Nanobody variants against a Pseudomonas DUF6957 domain-containing protein

Target, a DUF6957 domain-containing protein from Pseudomonas: MVNELLEHVFYGPGHMLPGSGLDDELLLAAAREEFNGQQYRVVREWLILDVMVSEDFERLVSARGLQPAILFSQRVIFDSTGIKQGGVLLSGFMRHFEDCFFKAEEMVYVLGGRGARKHISMPALKELSKACKAVRQLPI

Starting nanobody, numbered sequentially along the chain: QLQLVESGGGLVQAGGSLRLSCTASGSNLDMGWFRQGPGKEREFVAVINRLGEVPYYVDSVKGRFTISRDNAKNTLYLQMNSLKSEDTAVYYCAAGNMITMKYKYWGKGTRVTVSS

Predicted structure:
């Protein structure tokens, strides 16, 4: 059951998306300059996960100016808060996504390299969030 | 609306040097140089961040070209040394975002011809 849910997330259908083509050194330098004074993270190996939620839940999220999508990353290369991250990360709900910038409710995520956009069920998200114990803000 | 005007193109012998300039009408954007050679697609040459501290180059020009900017004058420079015939192109100044490589503003270009 658990492996089947997570298997669908990682190996199921999705859309490939480009991120920034800069290497880590340049990406960190450019991001520091663009987002100076803001909270942000720079990540690689990322997925945008559209969470399959009820219409009532979607309305609650939309009332906050958000969408029921989250960012998952397996490799955080910089965190402006200075808090040590584990190997994986889940963001809060998406406020806006454009180009290489995933703006979550808590901060901006700068996306390095290729990623994908996929759907995730609520049960699969709960299992994923258990694996991401270092993530402080989960949309559940 | 940002306007970009290149200058400094011309004819130069192989092994020679040339300095390109790009005057901006005002900008707090990353800036770069692109070029389009005869029968080729436009290609990235160099970019520098908006503070002028972090340059990045295509491999074929590393060690020969130097990008810089003078923000007090709103001017971008490209110093081109050890020029080769394959550097022959129209050089374009561009402004935008180096993270996304999306450049919203472009100059009209200046021609550089490197003769053997």
């Amino acid at each position: 059951m658990v492996n089947e849910l997570l298997e669908h997330v990682f190996y199921g259908p999705g859309h490939m998306l480009p991120g920034s083509g800069l290497d880590d050194e340049l990406l960190l330098a450019a991001a520091r300059e663009e987002f100076n004074g803001q909270q942000y993270r720079v990540v690689r190996e990322w997925l945008i996960l559209d969470v399959m939620v009820s219409e009532d839940f979607e309305r609650l999220v939309s009332a906050r100016g958000l969408q029921p999508a989250i960012l998952f990353s397996q490799r955080v290369i910089f965190d402006s808060t200075g808090i040590k991250q584990g190997g994986v990360l889940l963001s809060g709900f998406m406020r806006h996504f454009e180009d290489c910038f995933f703006k979550a409710e808590e901060m901006v995520y700068v996306l390095g390299g290729r990623g994908a956009r996929k759907h995730i069920s609520m049960p699969a998200l709960k299992e994923l969030s258990k694996a991401c114990k270092a993530v402080r803000q989960l949309p559940i | 609306q940002l306007q970009l005007v290149e200058s400094g193109g011309g004819l130069v012998q192989a092994g020679g040097s040339l300095r390109l300039s790009c005057t901006a009408s005002g900008s707090n954007l990353d800036m770069g140089w692109f070029r389009q050679g005869p029968g080729k697609e436009r290609e990235f040459v160099a970019v520098i961040n908006r503070l002028g501290e972090v340059p990045y180059y295509v491999d074929s020009v590393k060690g020969r070209f130097t990008i810089s900017r003078d923000n007090a004058k709103n001017t971008l420079y490209l110093q081109m040394n050890s020029l080769k015939s394959e550097d022959t192109a129209v050089y374009y100044c561009a402004a935008g975002n180096m993270i996304t490589m999306k450049y919203k503003y472009w100059g009209k270009g200046t021609r550089v011809t490197v003769s053997s």

All structures and binding outcomes here are computer predictions, not measurements.

Variant 1. N97Y changes the binder's Asn97, which hydrogen-bonds to target Glu34. The predicted effect is strongly negative, and the starting design remains the template. No reliable bound arrangement emerges, so the tyrosine's contacts are unknown. Its ring may be too large for a site that suits a short amide.

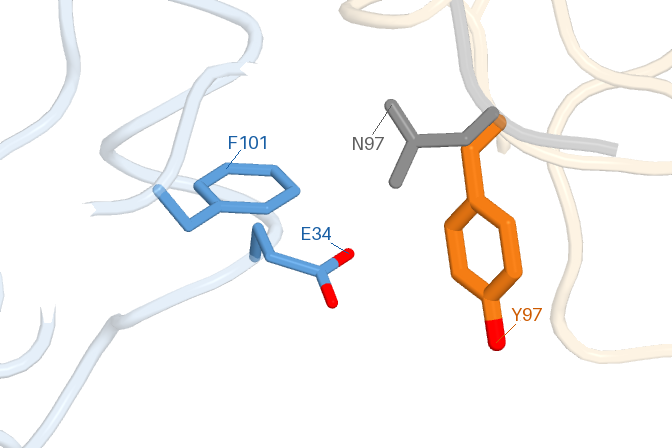
N97Y near target Glu34 and Phe101, with the old side chain gray, the new one orange and target residues blue. Dashes in these pictures mark polar contacts in a single prediction; some don't hold up in repeat predictions, and the text doesn't count them.

Variant 2. T100S+Y103F changes Thr100, which lies against target Asp99, Cys100 and Phe101, and Tyr103, which has no stable target contact. The modelled interface improves, and both changes enter the template. Ser100 touches only Asp99, Phe103 makes no lasting contact, and binder Asn97 now reaches target Phe101. Removing a methyl group may let the loop settle differently, but neither change is tested alone.

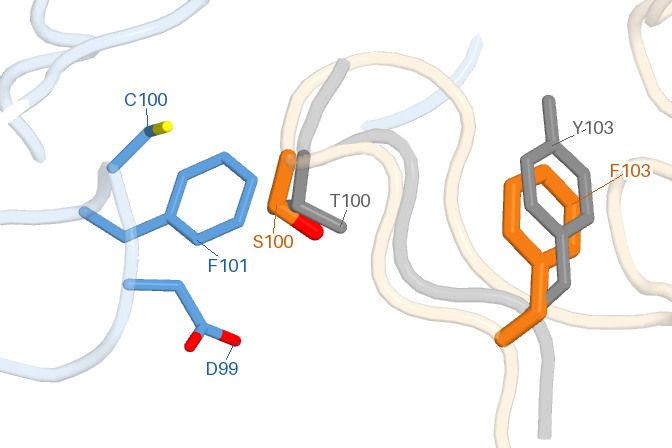
T100S+Y103F with target Asp99, Cys100 and Phe101.

Variant 3. E53R reverses the charge of binder Glu53, which has no consistent partner on the target. The variant ranks far better and becomes the template. Arg53 rests against target Glu33 and forms a salt bridge with it. Binder Arg50 shifts its packing from Glu33 to target Glu34, making another salt bridge, while binder Leu51 loses its backbone hydrogen bond to Glu33. In this template, pairing the acidic helix with positive charges probably explains the gain.

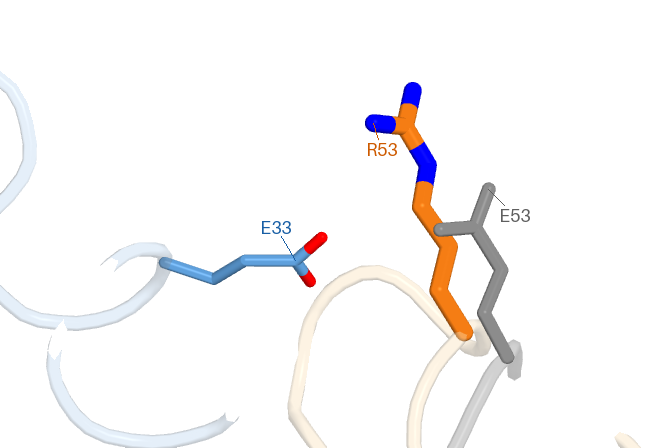
E53R beside target Glu33.

Variant 4. M98V replaces binder Met98, which sits against target Ala30. The predicted loss is large. Val98 only grazes target Leu22 and Ala30, although binder Leu51 recovers its backbone bond to target Glu33. A short, branched side chain probably cannot fill the space as flexible methionine does.

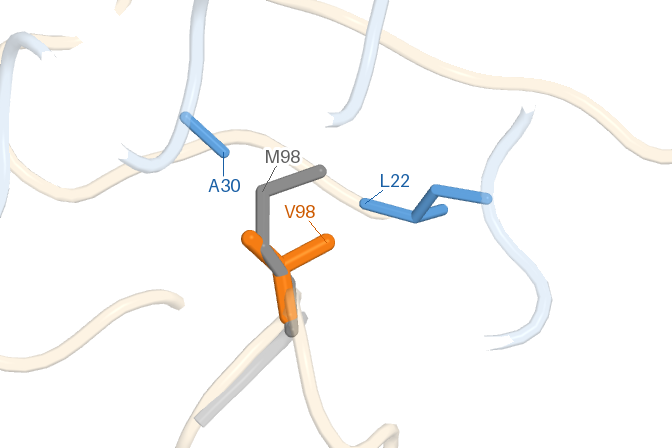
M98V with target Leu22 and Ala30.

Variant 5. R50S+I99F changes Arg50, salt-bridged to target Glu34, and Ile99, which nestles among target Leu27, Ala30, Ala31 and Phe101 and has a backbone hydrogen bond to Ser20. The modelled interface deteriorates sharply. Ser50 has no steady partner. Phe99 keeps the isoleucine's contacts and adds target Glu34 and Val110, but binder Asn97 loses its hold on Glu34 and Phe101. The missing salt bridge, crowding by the ring, or both could be responsible.

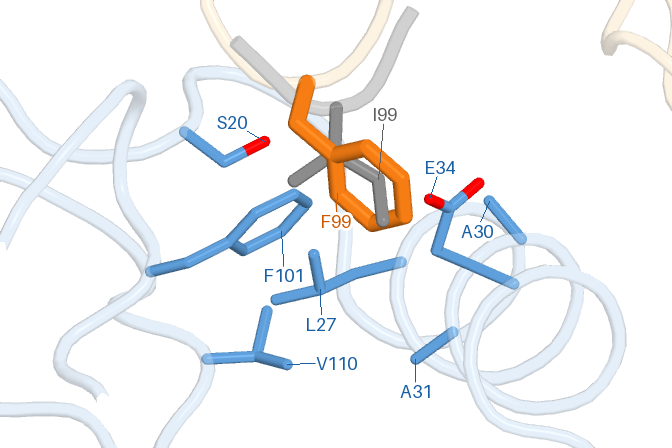
I99F among target Ser20, Leu27, Ala30, Ala31, Glu34, Phe101 and Val110.

Variant 6. I99V+K102R shortens Ile99 in that same hydrophobic patch and replaces Lys102, which forms a salt bridge with target Asp99. The pair is expected to reduce affinity greatly. Val99 loses target Leu27 and Ala31 while picking up Cys100, and binder Asn49 loses its hydrogen bond to target Glu33. Since Arg102 keeps the salt bridge, poorer filling of the patch seems the likelier cause.

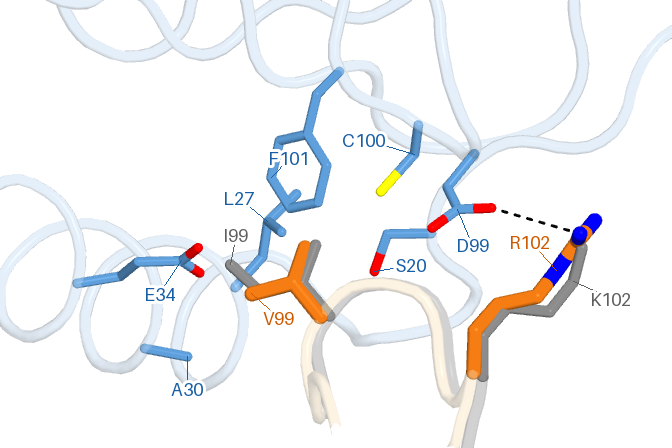
I99V+K102R with target Ser20, Leu27, Ala30, Glu34, Asp99, Cys100 and Phe101.

Variant 7. L51Y puts a ring in place of binder Leu51, which leans on target Glu33. The ranking is essentially unchanged, and the template stays. Tyr51 still meets Glu33. Binder Val54 gains target Ala30, while binder Arg50 and Ile99 lose packing against Glu34 and Leu27, respectively. These shifts may offset one another.

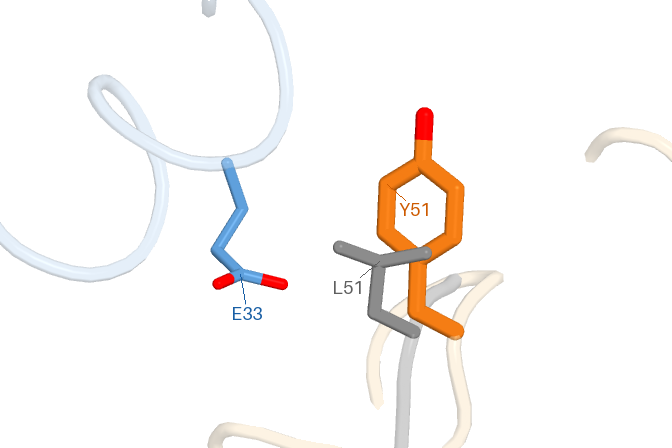
L51Y beside target Glu33.

Variant 8. R53T removes the binder arginine that lies against target Glu33 and pairs with its charge. This variant ranks far worse. Thr53 makes no stable contact, and the binder's Asp30 now sits near the like charge of target Glu33 instead of Glu34. Binder Leu51 regains its backbone bond to Glu33, but this template appears to depend on the lost arginine contact.

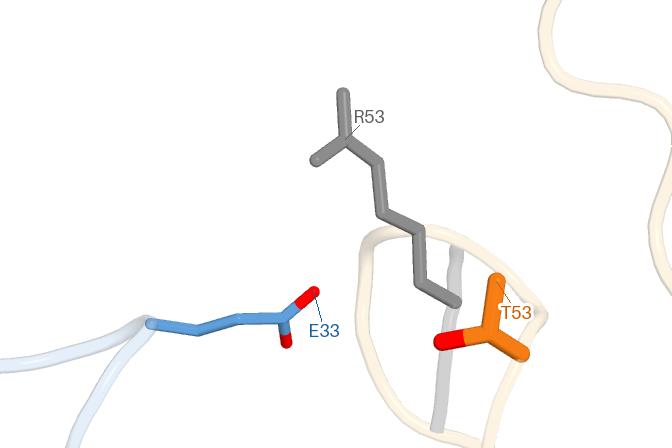
R53T near target Glu33.

Variant 9. N49S shortens binder Asn49, a hydrogen-bond partner of target Glu33. The predicted effect is positive, and the change is carried forward. Ser49 keeps the bond, and binder Arg50 and Leu51 both gain backbone hydrogen bonds to Glu33, while Arg53 gives up its salt bridge. The smaller side chain probably lets the carboxylate settle against the loop backbone.

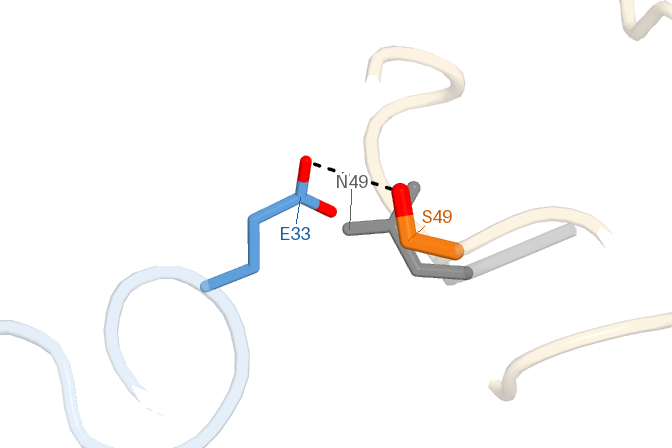
N49S beside target Glu33.

Variant 10. M98W+K102Y places aromatic rings at Met98, which contacts target Ala30, and Lys102, which now only brushes target Asp99. The result is a large predicted loss. Trp98 spreads across target Leu22, Leu26 and Ala30, and Tyr102 remains marginal to Asp99. The contacts do not explain the loss, and it cannot be assigned to either change.

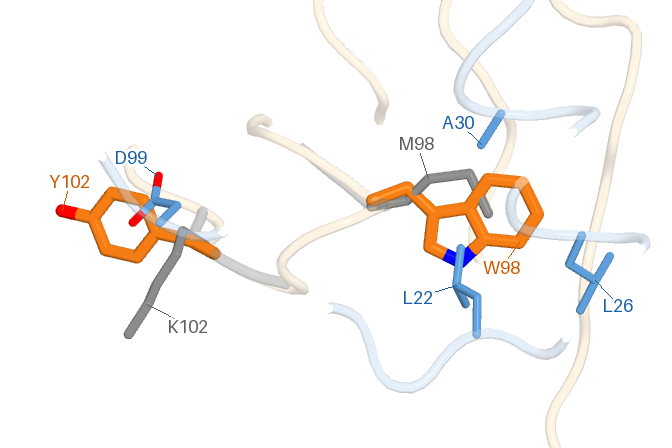
M98W+K102Y with target Leu22, Leu26, Ala30 and Asp99.

Variant 11. K102R, on its own, replaces the binder lysine that skims target Asp99. The predicted effect is neutral, so the template keeps lysine. Arg102 packs against Asp99 and forms a salt bridge, perhaps too exposed to water to add much. This supports the inference that I99V drives the loss in variant 6, although the templates differ.

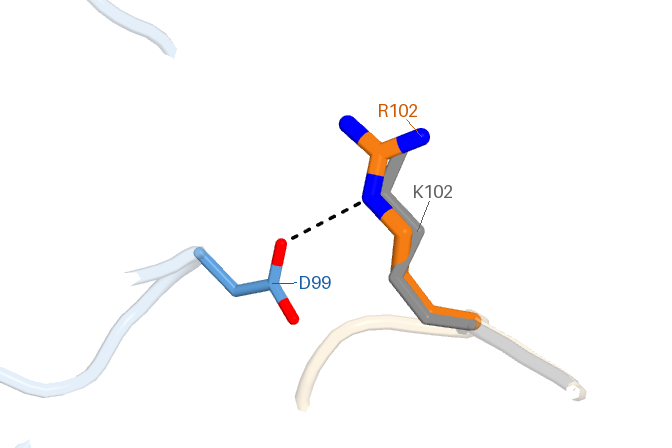
K102R beside target Asp99.

Variant 12. L51R+V54W changes Leu51, which holds target Glu33 by packing and a backbone bond, and Val54, which touches target Ala29. The variant ranks level with the template and is not adopted. Arg51 preserves both Glu33 contacts, Trp54 covers target Glu25, Leu26 and Ala29, and binder Met98 also reaches Leu26. Position 51 may tolerate the swap because its hydrogen bond uses the main chain. The broader contact brings no evident benefit.

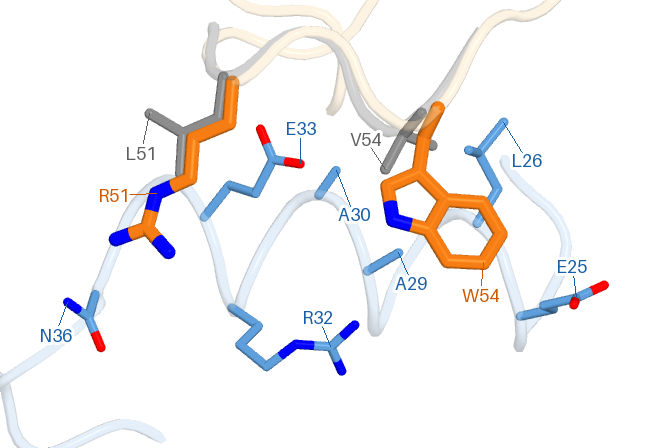
L51R+V54W with target Glu25, Leu26, Ala29, Ala30, Arg32, Glu33 and Asn36.

Variant 13. R53T is now made in the Ser49 template, where Arg53 has only a glancing contact with target Glu33. The modelled interface holds steady, and the template is retained. Thr53 hydrogen-bonds to Glu33. The contrast with variant 8 suggests that the arginine becomes dispensable once Ser49 and the neighbouring backbone hold that glutamate.

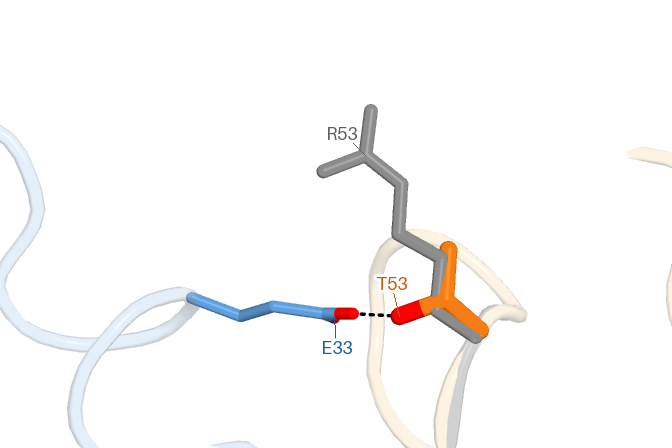
R53T with target Glu33.

Variant 14. S49T+G52M enlarges Ser49, hydrogen-bonded to target Glu33, and Gly52, which scarcely meets the same residue. The predicted effect is strongly negative. Thr49 keeps its bond, and Met52 adds packing and a backbone bond to Glu33. However, binder Arg50 and Met98 lose their packing against target Glu34 and Ala30, respectively. Added bulk may displace the loop, or the turn may need glycine's flexibility.

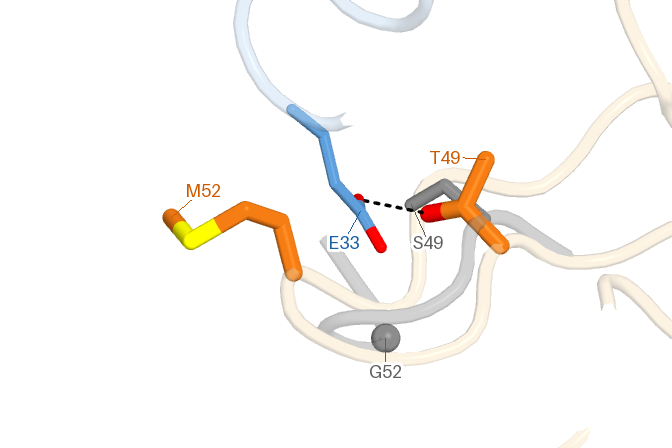
S49T+G52M around target Glu33.

Variant 15. R50Q+V54E changes Arg50, which has a backbone bond to target Glu33 and lies along Glu34, and Val54, which rests on target Ala29. The variant ranks worse. Gln50 hardly reaches either glutamate, while Glu54 touches target Leu26 and Ala29 but brings its negative charge near Glu33. Both changes make the binder more negative beside an acidic helix, a plausible cause.

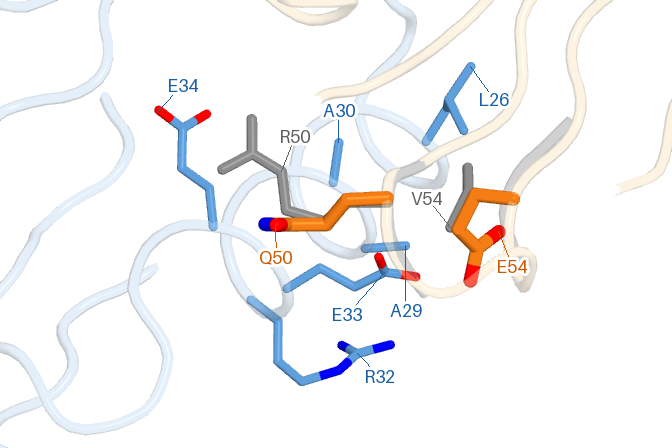
R50Q+V54E with target Leu26, Ala29, Ala30, Arg32, Glu33 and Glu34.

Variant 16. N97F+M98L replaces Asn97, which hydrogen-bonds to target Glu34 and touches Phe101, and Met98, which covers target Ala30. The modelled interface deteriorates. Phe97 lies against Glu34 without bonding to it and loses Phe101, whereas Leu98 keeps Ala30 and adds target Leu22. Trading the amide for a ring is the likelier cost, in line with variant 1, but leucine may contribute.

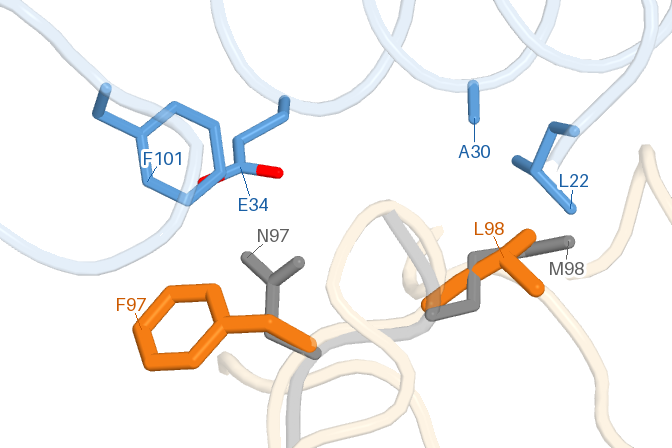
N97F+M98L with target Leu22, Ala30, Glu34 and Phe101.

Variant 17. S49M+L51V changes Ser49 and Leu51, both hydrogen-bonded to target Glu33, the latter through its backbone. Together they are expected to reduce affinity substantially. Val51 keeps the leucine's contacts, but Met49 exchanges the hydrogen bond for packing against target Ala29, Ala30 and Glu33. Binder Arg50, Met98 and Ile99 lose packing against target Glu34, Ala30 and Val110, respectively. As in variant 14, extra bulk at position 49 may push other residues out of place.

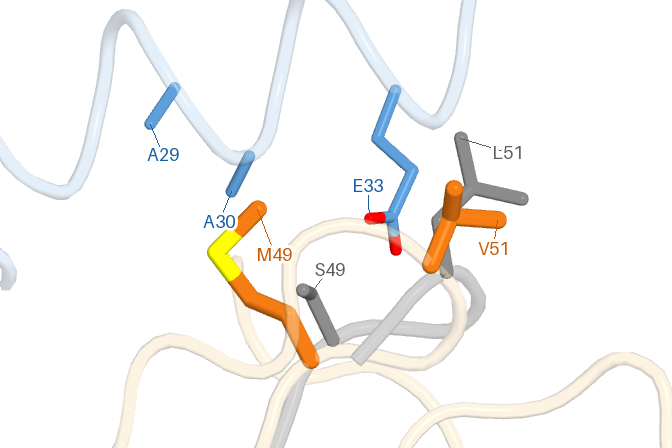
S49M+L51V with target Ala29, Ala30 and Glu33.

Variant 18. R53E restores the starting glutamate in place of Arg53, which only lightly touches target Glu33. There is no clear predicted gain or loss, and the template stays. Glu53 sits near the like charge of Glu33 without an evident penalty. As in variant 13, position 53 seems to matter little once Ser49 is present.

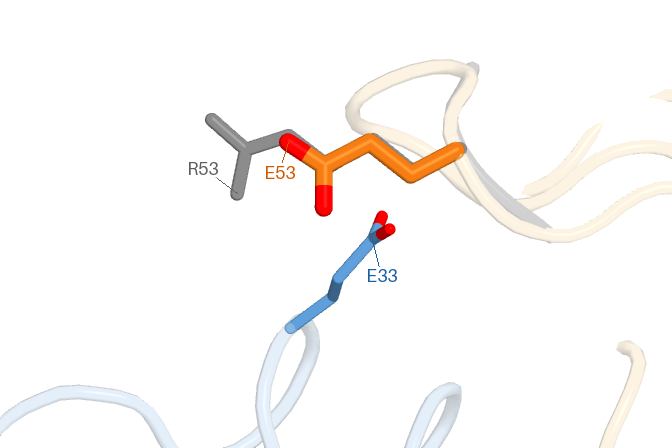
R53E near target Glu33.

The best design overall is variant 9, which carries N49S+E53R+T100S+Y103F. It ranks far better than the start, and its interface is predicted with confidence.

Final nanobody: QLQLVESGGGLVQAGGSLRLSCTASGSNLDMGWFRQGPGKEREFVAVISRLGRVPYYVDSVKGRFTISRDNAKNTLYLQMNSLKSEDTAVYYCAAGNMISMKFKYWGKGTRVTVSS

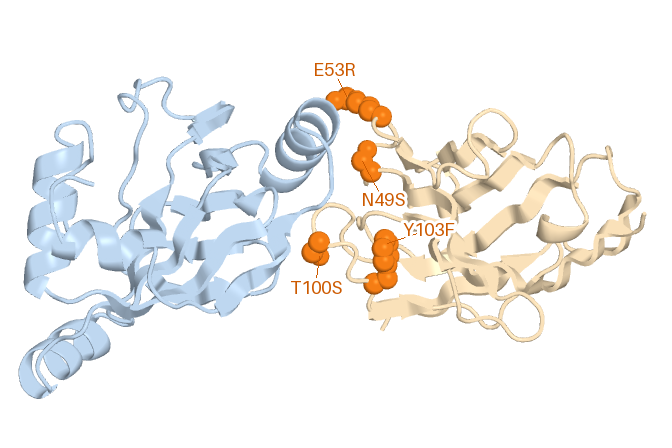
The final complex, with the target pale blue, the binder pale orange and the side chains that differ from the start as orange spheres.

The predictions favor a binder that offers hydrogen bonds to the target's helical Glu33 and Glu34. Glu33 is best served by a small polar serine at binder position 49, together with the backbone of positions 50 and 51. Glu34 is met by binder Asn97 and Arg50. Arginine at 53 matters greatly alongside Asn49, but threonine or glutamate does about as well alongside Ser49.

On the neighbouring hydrophobic surface, the predictions favor fit over size. Binder Ile99 sits among target Leu27, Ala30, Ala31, Phe101 and Val110, with a backbone bond to Ser20, and flexible Met98 covers Ala30. Binder Val54 meets target Ala29, and binder Tyr56, never varied, meets Leu22 and Leu26. The binder's Ser100 and Phe103 are supported only as a pair. Position 51 accepts several side chains, and lysine and arginine rank alike at 102.

The predictions disfavor an aromatic ring at binder position 97 and valine at 98. Paired changes also argue, less firmly, against enlarging 49 or 52, resizing Ile99, placing rings at 98 or 102, removing Arg50 or putting an acid at 54. Added contacts alone do not ensure a predicted gain, especially when existing ones are lost to make room.